Student: My target is a single-stranded DNA binding protein, an Ssb-like OB fold domain-containing protein from Harpellales, and my binder is an antibody Fv.

Target: MYLNKPSNRLVLISEFKPSMRGFDCEFIVLNCAIPTKLRDGGQVCKFKVSDKSGSIVLTLWGDSGEFIKPGDILRLEGAEAKLFKNTIFVTTSRYGKIKRIGENNMIFNELPFFSEVLWLTEEEHQMRQNENQPL

Starting design: VH: EVQLVESGGGLVQPGGSLRLSCSASGFTFSKYEMHWVRQVPGKGLVWISFTDQAGISTAYADSVRGRFIISRDNAKNTLYLEMNNLRGEDTAVYYCARTSKYNADWGQGTLVTVSS VL: DIQLTQSPDSLAVSLGERATINCKSSQSLLYESLKINLLNWYQQRPGQPPRLLIHWASNRASGVPDRFSGSGFGTDFTLTITSLQAEDVAIYYCQQDYTDEWTFGQGTKLEIK

Predicted structure:
Amino acid sequence: MYLNKPSNRLVLISEFKPSMRGFDCEFIVLNCAIPTKLRDGGQVCKFKVSDKSGSIVLTLWGDSGEFIKPGDILRLEGAEAKLFKNTIFVTTSRYGKIKRIGENNMIFNELPFFSEVLWLTEEEHQMRQNENQPL
Amino acid sequence: EVQLVESGGGLVQPGGSLRLSCSASGFTFSKYEMHWVRQVPGKGLVWISFTDQAGISTAYADSVRGRFIISRDNAKNTLYLEMNNLRGEDTAVYYCARTSKYNADWGQGTLVTVSS
Amino acid sequence: DIQLTQSPDSLAVSLGERATINCKSSQSLLYESLKINLLNWYQQRPGQPPRLLIHWASNRASGVPDRFSGSGFGTDFTLTITSLQAEDVAIYYCQQDYTDEWTFGQGTKLEIK
């Protein structure tokens, strides 16, 4: 019996869909973007994170991302998948929790990078079909 | 065709309240973050507020925090700005806006005038 | 927050000539997922609402003439207007879309010399 066994099924990055909420997941942190200071004195931090199924952007607001480093293994309890500029990212929901559960000992694949996949609405599909140049 | 149409502007006395609406059509409103931006006549553009797709995560410029409340009703494809305790410096044209992979879309604006 | 500084604050350019407006960001606007720079340019003619000119550093918005172009990377961006015409008299703004707390440059007033 593992003392740190999760109580719920862990969702793999490859299974994430926009508007999914309330799921649990685990991944290793690959890199961190420079934090952006917000007007209320908080910050937003973006990370590239990965599990065995691929990689995705993790976005965290406030202080929750302040001490996260490359190599950390994170468990999100109550995660949410959302869109930013038509690309998927994962975050903690309003009532979700983030736990650092280890470091440097997780099997992962950087590819596919799911945050480079475009999620288009019907009107955006039409615009893409009529476009002569990449965006 | 993407359309954003603001309404609800007008003349209000200092200390008063006003509620702006932004009606959205031509896109899947609930999949987009929404913003309010204002412009004092003859001055530059100033960001005011943001709400996420669900209306749960919000942010405000310092000048309006605690007085303005952004909200959305995804069933009605409508964005709102509740403005309370209005001041003379709140006199501006108010725009709603969104960005996407392919474009940035703004409404035509609605004028709010705060004057005795 | 991300600060945007435009230069110059104003300029006067003869008809048919070239205008160049710069925007500098206090941090990189490169969005790694799409490999794009999240900086927009707007035109605002007197008495009109803002009009999107350039989307994400270099992509002309629908209906914008070829004489408008954008370039740049990371922190340094440029709007170029060639063959200046009378209708190009306006105030031009850069705007960062990297965070949900948008920032605008202070604006650049373009006049005919």
């Amino acid at each position: 019996m593992y003392l740190n066994k999760p109580s719920n099924r862990l969702v793999l990055i490859s299974e994430f869909k926009p508007s999914m909420r309330g799921f649990d997941c685990e991944f290793i942190v690959l890199n961190c973007a420079i934090p952006t200071k917000l007007r209320d004195g908080g910050q937003v931090c973006k990370f590239k994170v990965s599990d065995k199924s691929g990689s995705i952007v993790l976005t965290l607001w406030g202080d929750s991302g302040e001490f996260i480093k490359p190599g950390d293994i994170l468990r999100l309890e109550g995660a949410e998948a959302k869109l930013f500029k038509n690309t998927i990212f994962v975050t903690t929901s309003r009532y979700g929790k983030i736990k650092r559960i280890g470091e440097n000992n997780m099997i992962f694949n950087e590819l596919p990078f799911f945050s480079e996949v475009l999620w288009l609405t019907e009107e955006e599909h039409q615009m893409r079909q009529n476009e002569n140049q990449p965006l | 065709e993407v359309q954003l149409v603001e309404s609800g502007g007008g003349l209000v006395q200092p200390g008063g309240s006003l509620r702006l609406s932004c009606s959205a059509s031509g896109f899947t409103f609930s999949k987009y973050e929404m913003h309010w931006v204002r412009q004092v006549p003859g001055k530059g553009l100033v960001w005011i507020s943001f709400t996420d797709q669900a209306g749960i995560s919000t942010a405000y410029a310092d000048s309006v925090r605690g007085r303005f409340i952004i909200s959305r009703d995804n069933a009605k494809n409508t964005l709102y700005l509740e403005m309370n305790n209005l001041r003379g410096e709140d006199t501006a044209v108010y725009y709603c806006a969104r960005t996407s992979k392919y474009n940035a879309d703004w409404g035509q604006g609605t004028l709010v005038t705060v004057s005795s | 927050d991300i600060q945007l500084t435009q230069s110059p604050d104003s300029l006067a350019v003869s008809l048919g000539e070239r205008a160049t407006i710069n925007c500098k960001s206090s941090q990189s606007l490169l969005y790694e997922s799409l490999k794009i720079n999240l900086l927009n340019w707007y035109q605002q003619r007197p008495g009109q609402p803002p009009r999107l000119l350039i989307h994400w550093a270099s992509n002309r918005a629908s209906g914008v003439p070829d004489r408008f172009s954008g370039s740049g990377f990371g922190t340094d961006f440029t709007l170029t207007i060639t063959s200046l015409q009378a209708e190009d008299v306006a105030i031009y703004y850069c705007q960062q879309d990297y965070t949900d707390e948008w920032t605008f440059g202070q604006g650049t007033k373009l006049e005919i010399k």

How does it sit?

Tutor: The structures, like every gain, loss and tie, are computed rather than measured. Numbering runs sequentially along each chain. Binder residues are marked heavy or light; the rest are the target's.

Heavy Tyr102 lies against the Leu120 to Leu135 stretch, and light Tyr31 against Phe84. Salt bridges join light Glu101 to Arg39, light Asp97 to Lys85, and heavy Asp52 to Lys82. This design is our first reference.

Student: How does heavy Q53L/light E101I affect the bound state?

Tutor: It is predicted to be greatly destabilised. Heavy Gln53 hydrogen-bonds to the Leu83 backbone, and light Glu101 pairs with Arg39. Hydrocarbon side chains can do neither, which may explain it, but the variant has no reliable pose to inspect.

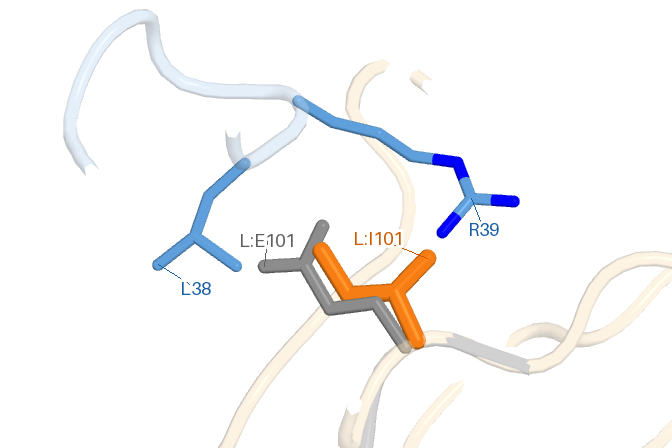
Light E101I overlaid on the earlier pose near Leu38 and Arg39, with the old side chain gray, the new orange and target residues blue. Only one of the repeated predictions is pictured each time, with dashes for its possible hydrogen bonds; the discussion ignores those that don't recur across predictions.

Student: Does heavy G26L/light S33I help or hurt?

Tutor: It hurts, in the prediction. Heavy Gly26 grazes Glu123, and light Ser33 rests on Phe113 and Ser115. Both gain bulk, but with the pose uncertain, neither can be singled out.

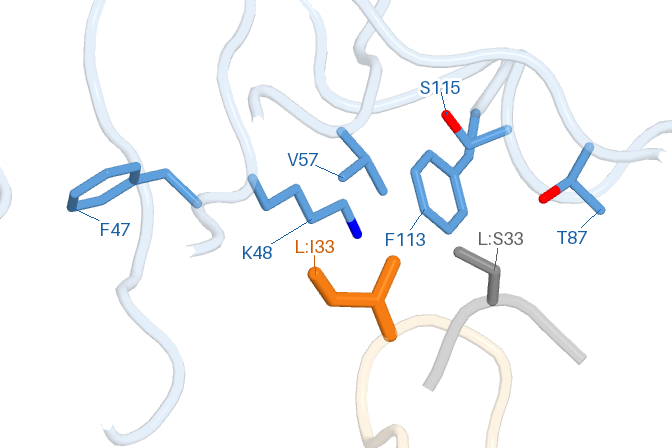
Light S33I near Phe47, Val57, Phe113 and Ser115.

Student: Would ordering heavy S100W/light D97N give me a better binder?

Tutor: No, a much worse one is expected, with no dependable pose. Asparagine removes the charge that light Asp97 offers Lys85, while tryptophan could crowd the spot where heavy Ser100 brushes Asn86 and Glu124.

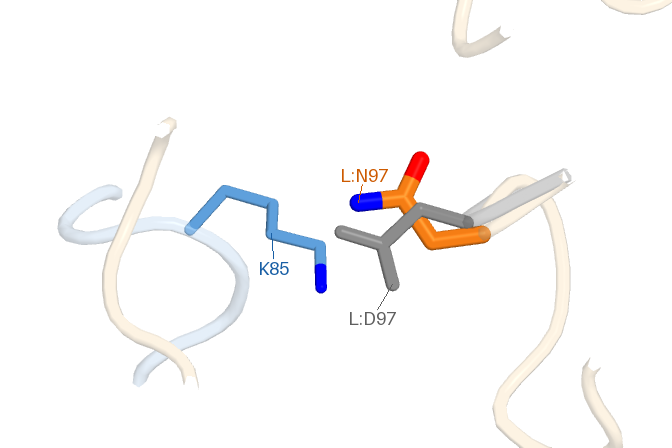
Light D97N overlaid on the earlier pose beside Lys85.

Student: Is heavy S100I/light D97G likely to make it stickier?

Tutor: No, likely far less sticky, and again the model cannot place it confidently. Both rounds at these positions enlarge heavy Ser100 and give up the Lys85 salt bridge, so either could be responsible.

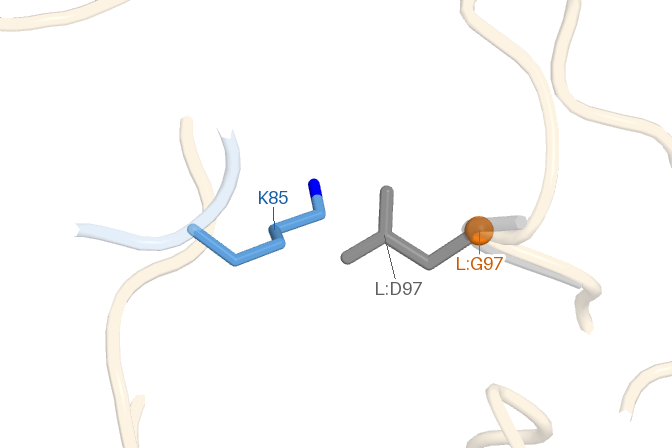
Light D97G overlaid on the earlier pose beside Lys85.

Student: What's the verdict on heavy Y102N/light N59T?

Tutor: Strongly unfavorable: much weaker predicted binding, with an unresolved pose. Heavy Tyr102 spans Leu120, Glu124, Met127, Arg128, Glu131 and Leu135, a surface asparagine is too small to cover. Light Asn59 has no lasting contact, so I suspect the missing ring.

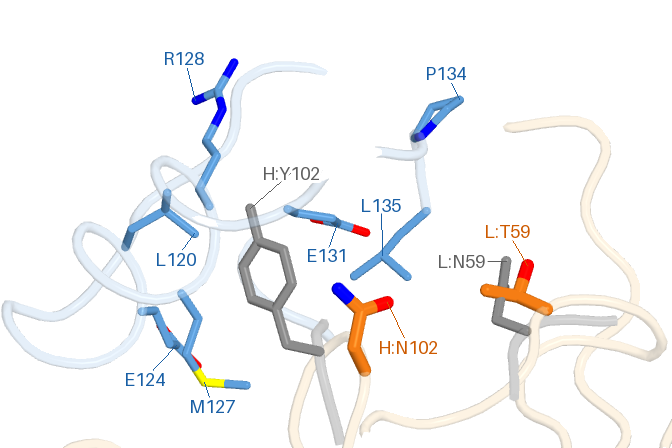
Heavy Y102N/light N59T overlaid on the earlier pose near Leu120, Glu124, Arg128 and Glu131.

Student: Does heavy A54L/light E101Q bind more tightly than the reference?

Tutor: No, far less tightly by prediction, and without a trustworthy pose. Heavy Ala54 sits clear of the target. Glutamine keeps light Glu101's shape but not its charge, suggesting that Arg39 wants an acid.

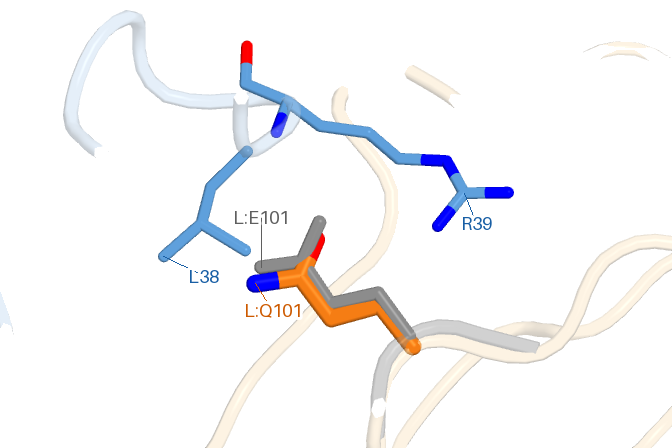
Light E101Q overlaid on the earlier pose near Leu38 and Arg39.

Student: What does heavy N103I/light S33F do to the bound state?

Tutor: It greatly stabilises it in the model. Heavy Asn103 has no steady partner, whereas isoleucine leans on Glu123 and Glu124. At light 33, phenylalanine reaches beyond serine's small footprint to Ala33, Lys46, Phe47, Lys48 and Val57, keeping Phe113. A flat ring plausibly suits these nonpolar groups and lysine stems, though the changes share the credit. This becomes the reference.

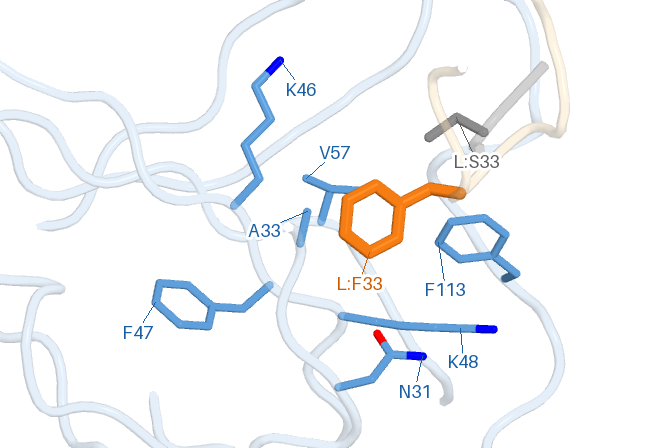
Light S33F among Ala33, Lys46, Phe47, Lys48, Val57 and Phe113.

Student: Does heavy Y102F help or hurt?

Tutor: Neither, computationally. The ring loses Glu131 but still covers Leu120, Glu124 and Arg128, so the hydroxyl looks dispensable. We keep tyrosine.

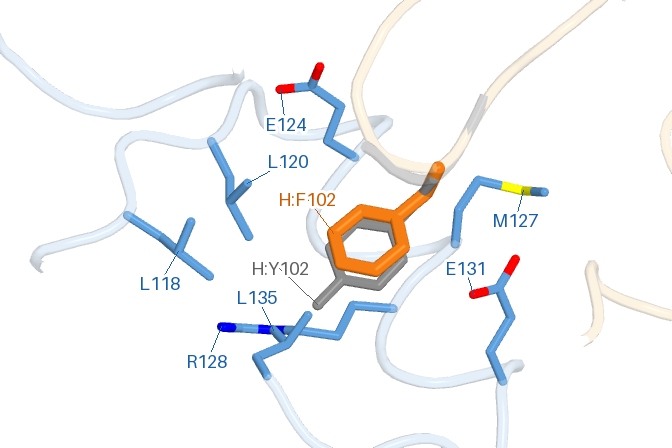
Heavy Y102F near Leu120, Glu124, Arg128 and Glu131.

Student: Would heavy K31R/I103R be a better binder to order?

Tutor: No, the prediction is a roughly equivalent one. Heavy 31 goes from resting on Thr121 to skimming it and nearby residues. Heavy 103 trades Glu124 for Met127 and forms a salt bridge with Glu123. Either long side chain may suit that site, or the effects may cancel. The reference stands.

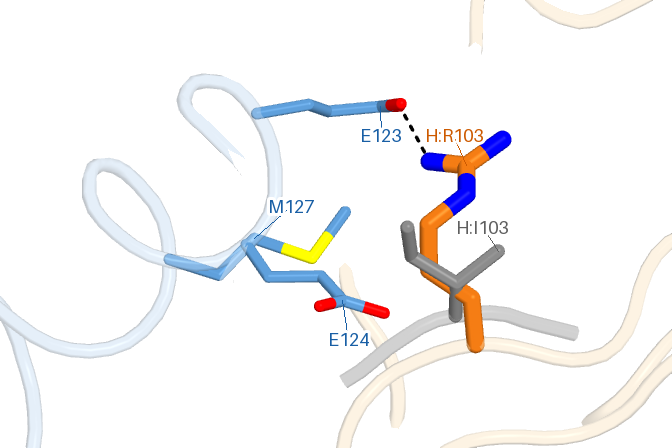
Heavy I103R near Glu123, Glu124 and Met127.

Student: Should light Q27L/E101V be stickier?

Tutor: No, likely less sticky. Light Gln27 gives up only a faint touch on Thr36. Valine at light 101 hardly reaches Arg39, losing glutamate's salt bridge and hydrogen bonds, which seems the larger cost.

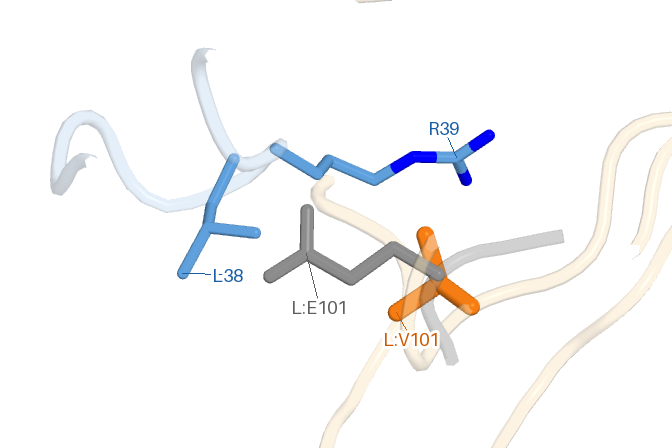
Light E101V near Leu38 and Arg39.

Student: And the verdict on light Y31D/L38A?

Tutor: Favorable: stronger predicted binding. Light Tyr31 leaves Phe84, and the aspartate pairs with Lys46. Shortening light Leu38 drops its contacts with Phe84 and Lys85. The new charge pair may outweigh the lost packing, but neither change is tested alone. Both enter the reference.

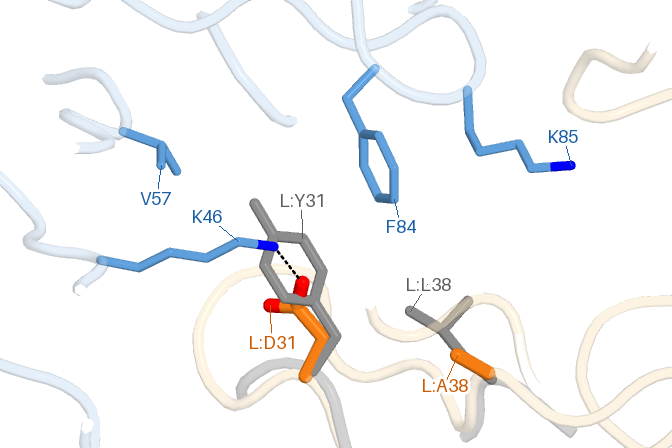
Light Y31D/L38A near Lys46, Val57, Phe84 and Lys85.

Student: Does light W56I bind more tightly than that?

Tutor: Yes, more tightly, as modelled. Light Trp56 lies against Lys85, while isoleucine makes no persistent contact, so the site itself doesn't explain the gain. Perhaps less bulk lets the loop settle: light Asn59 now hydrogen-bonds to Glu131, and light Ser62 meets Asn130. We carry it forward.

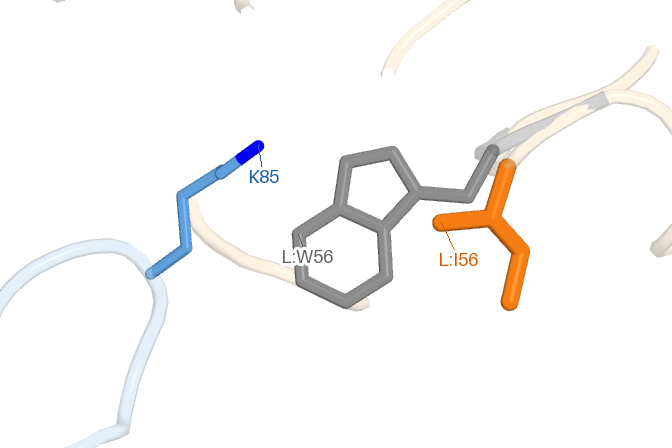
Light W56I beside Lys85.

Student: How does the bound state respond to heavy E33F/light H55N?

Tutor: The prediction is a large destabilisation. Heavy Glu33 only brushes Leu83 and Phe84, and phenylalanine picks up nothing more. Light His55 packs against Glu131 and hydrogen-bonds to it; the shorter asparagine does neither. That loss, an ill-fitting ring, or both could be the cause.

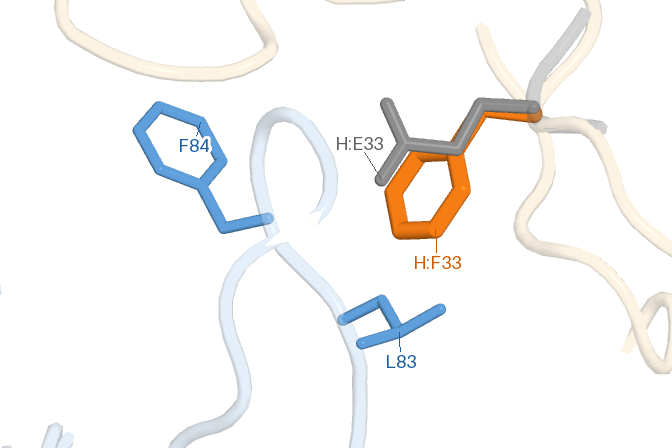
Heavy E33F near Leu83 and Phe84.

Student: Does light S58G/D100E help or hurt?

Tutor: Neither, by the estimate. Light 58 loses a glancing contact with Asn132, and the longer acid at light 100 skims Trp61 and Phe84 instead of resting on Phe84. These contacts seem minor, and the reference stays.

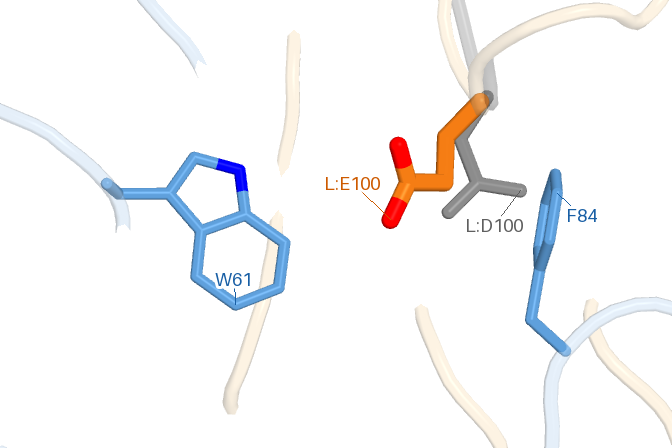
Light D100E near Trp61 and Phe84.

Student: Would ordering heavy D52Q get me a better binder?

Tutor: No, a worse one is predicted. Heavy Asp52's salt bridge to Lys82 disappears, and neutral glutamine finds no partner. As the only change, it is good evidence for that charge pair.

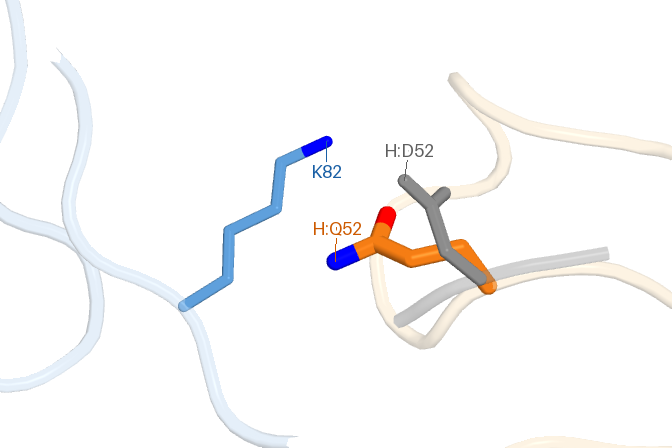
Heavy D52Q beside Lys82.

Student: Is light N59T/E101K likely to be stickier?

Tutor: No, likely much less sticky. Threonine at light 59 still touches Glu131 but loses asparagine's hydrogen bond. Lysine at light 101 abandons Leu38 and Arg39, presumably repelled by the arginine. Every replacement of light Glu101 so far accompanies a predicted loss, though always alongside another change.

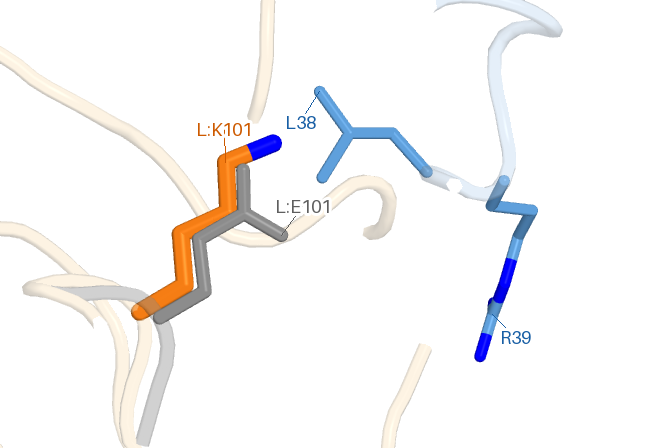
Light E101K near Leu38 and Arg39.

Student: What's the binding verdict on light R60Q?

Tutor: Indifferent: no real predicted change. Light Arg60 packs against Asn132 and hydrogen-bonds with it, while glutamine merely grazes Glu131. The contacts don't explain the tie, though this edge may contribute little. The reference is unchanged.

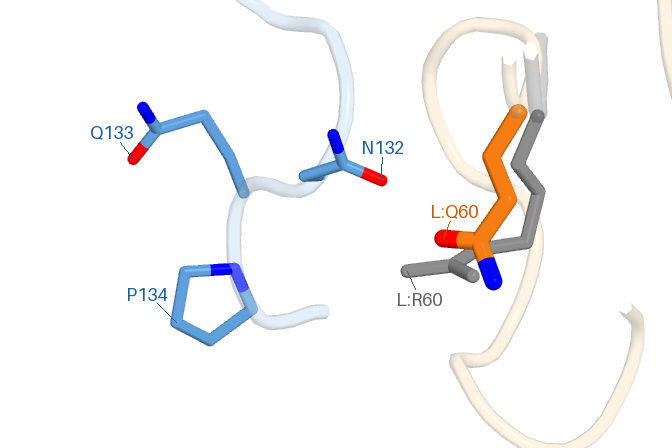
Light R60Q near Asn132, Gln133 and Pro134.

Student: Which design comes out best?

Tutor: The one with heavy N103I and light Y31D/S33F/L38A/W56I. It has a confidently modelled interface and is predicted to bind far better than the start.

Final design: VH: EVQLVESGGGLVQPGGSLRLSCSASGFTFSKYEMHWVRQVPGKGLVWISFTDQAGISTAYADSVRGRFIISRDNAKNTLYLEMNNLRGEDTAVYYCARTSKYIADWGQGTLVTVSS VL: DIQLTQSPDSLAVSLGERATINCKSSQSLLDEFLKINALNWYQQRPGQPPRLLIHIASNRASGVPDRFSGSGFGTDFTLTITSLQAEDVAIYYCQQDYTDEWTFGQGTKLEIK

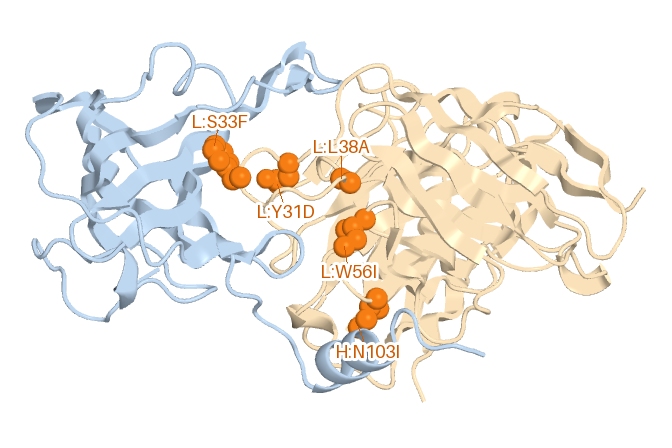
The final complex, with the target pale blue, the binder pale orange and side chains that differ from the start as orange spheres.

Student: So what does this target want?

Tutor: The predictions favor acids facing its basic residues: light Glu101 at Arg39, light Asp97 at Lys85, heavy Asp52 at Lys82 and light Asp31 at Lys46. Only heavy Asp52 is tested alone.

They also favor aromatic rings at light 33, in the Phe47, Val57 and Phe113 patch, and at heavy 102, against Leu120 and Arg128, where tyrosine and phenylalanine both serve. Heavy 103 takes isoleucine or, apparently, arginine beside Glu123. Light 56 does better with isoleucine than tryptophan, and light His55 seems worth keeping next to Glu131.

They argue against neutralising or reversing those acids, shrinking heavy 102 and, less certainly, adding bulk at heavy 33 or heavy 100.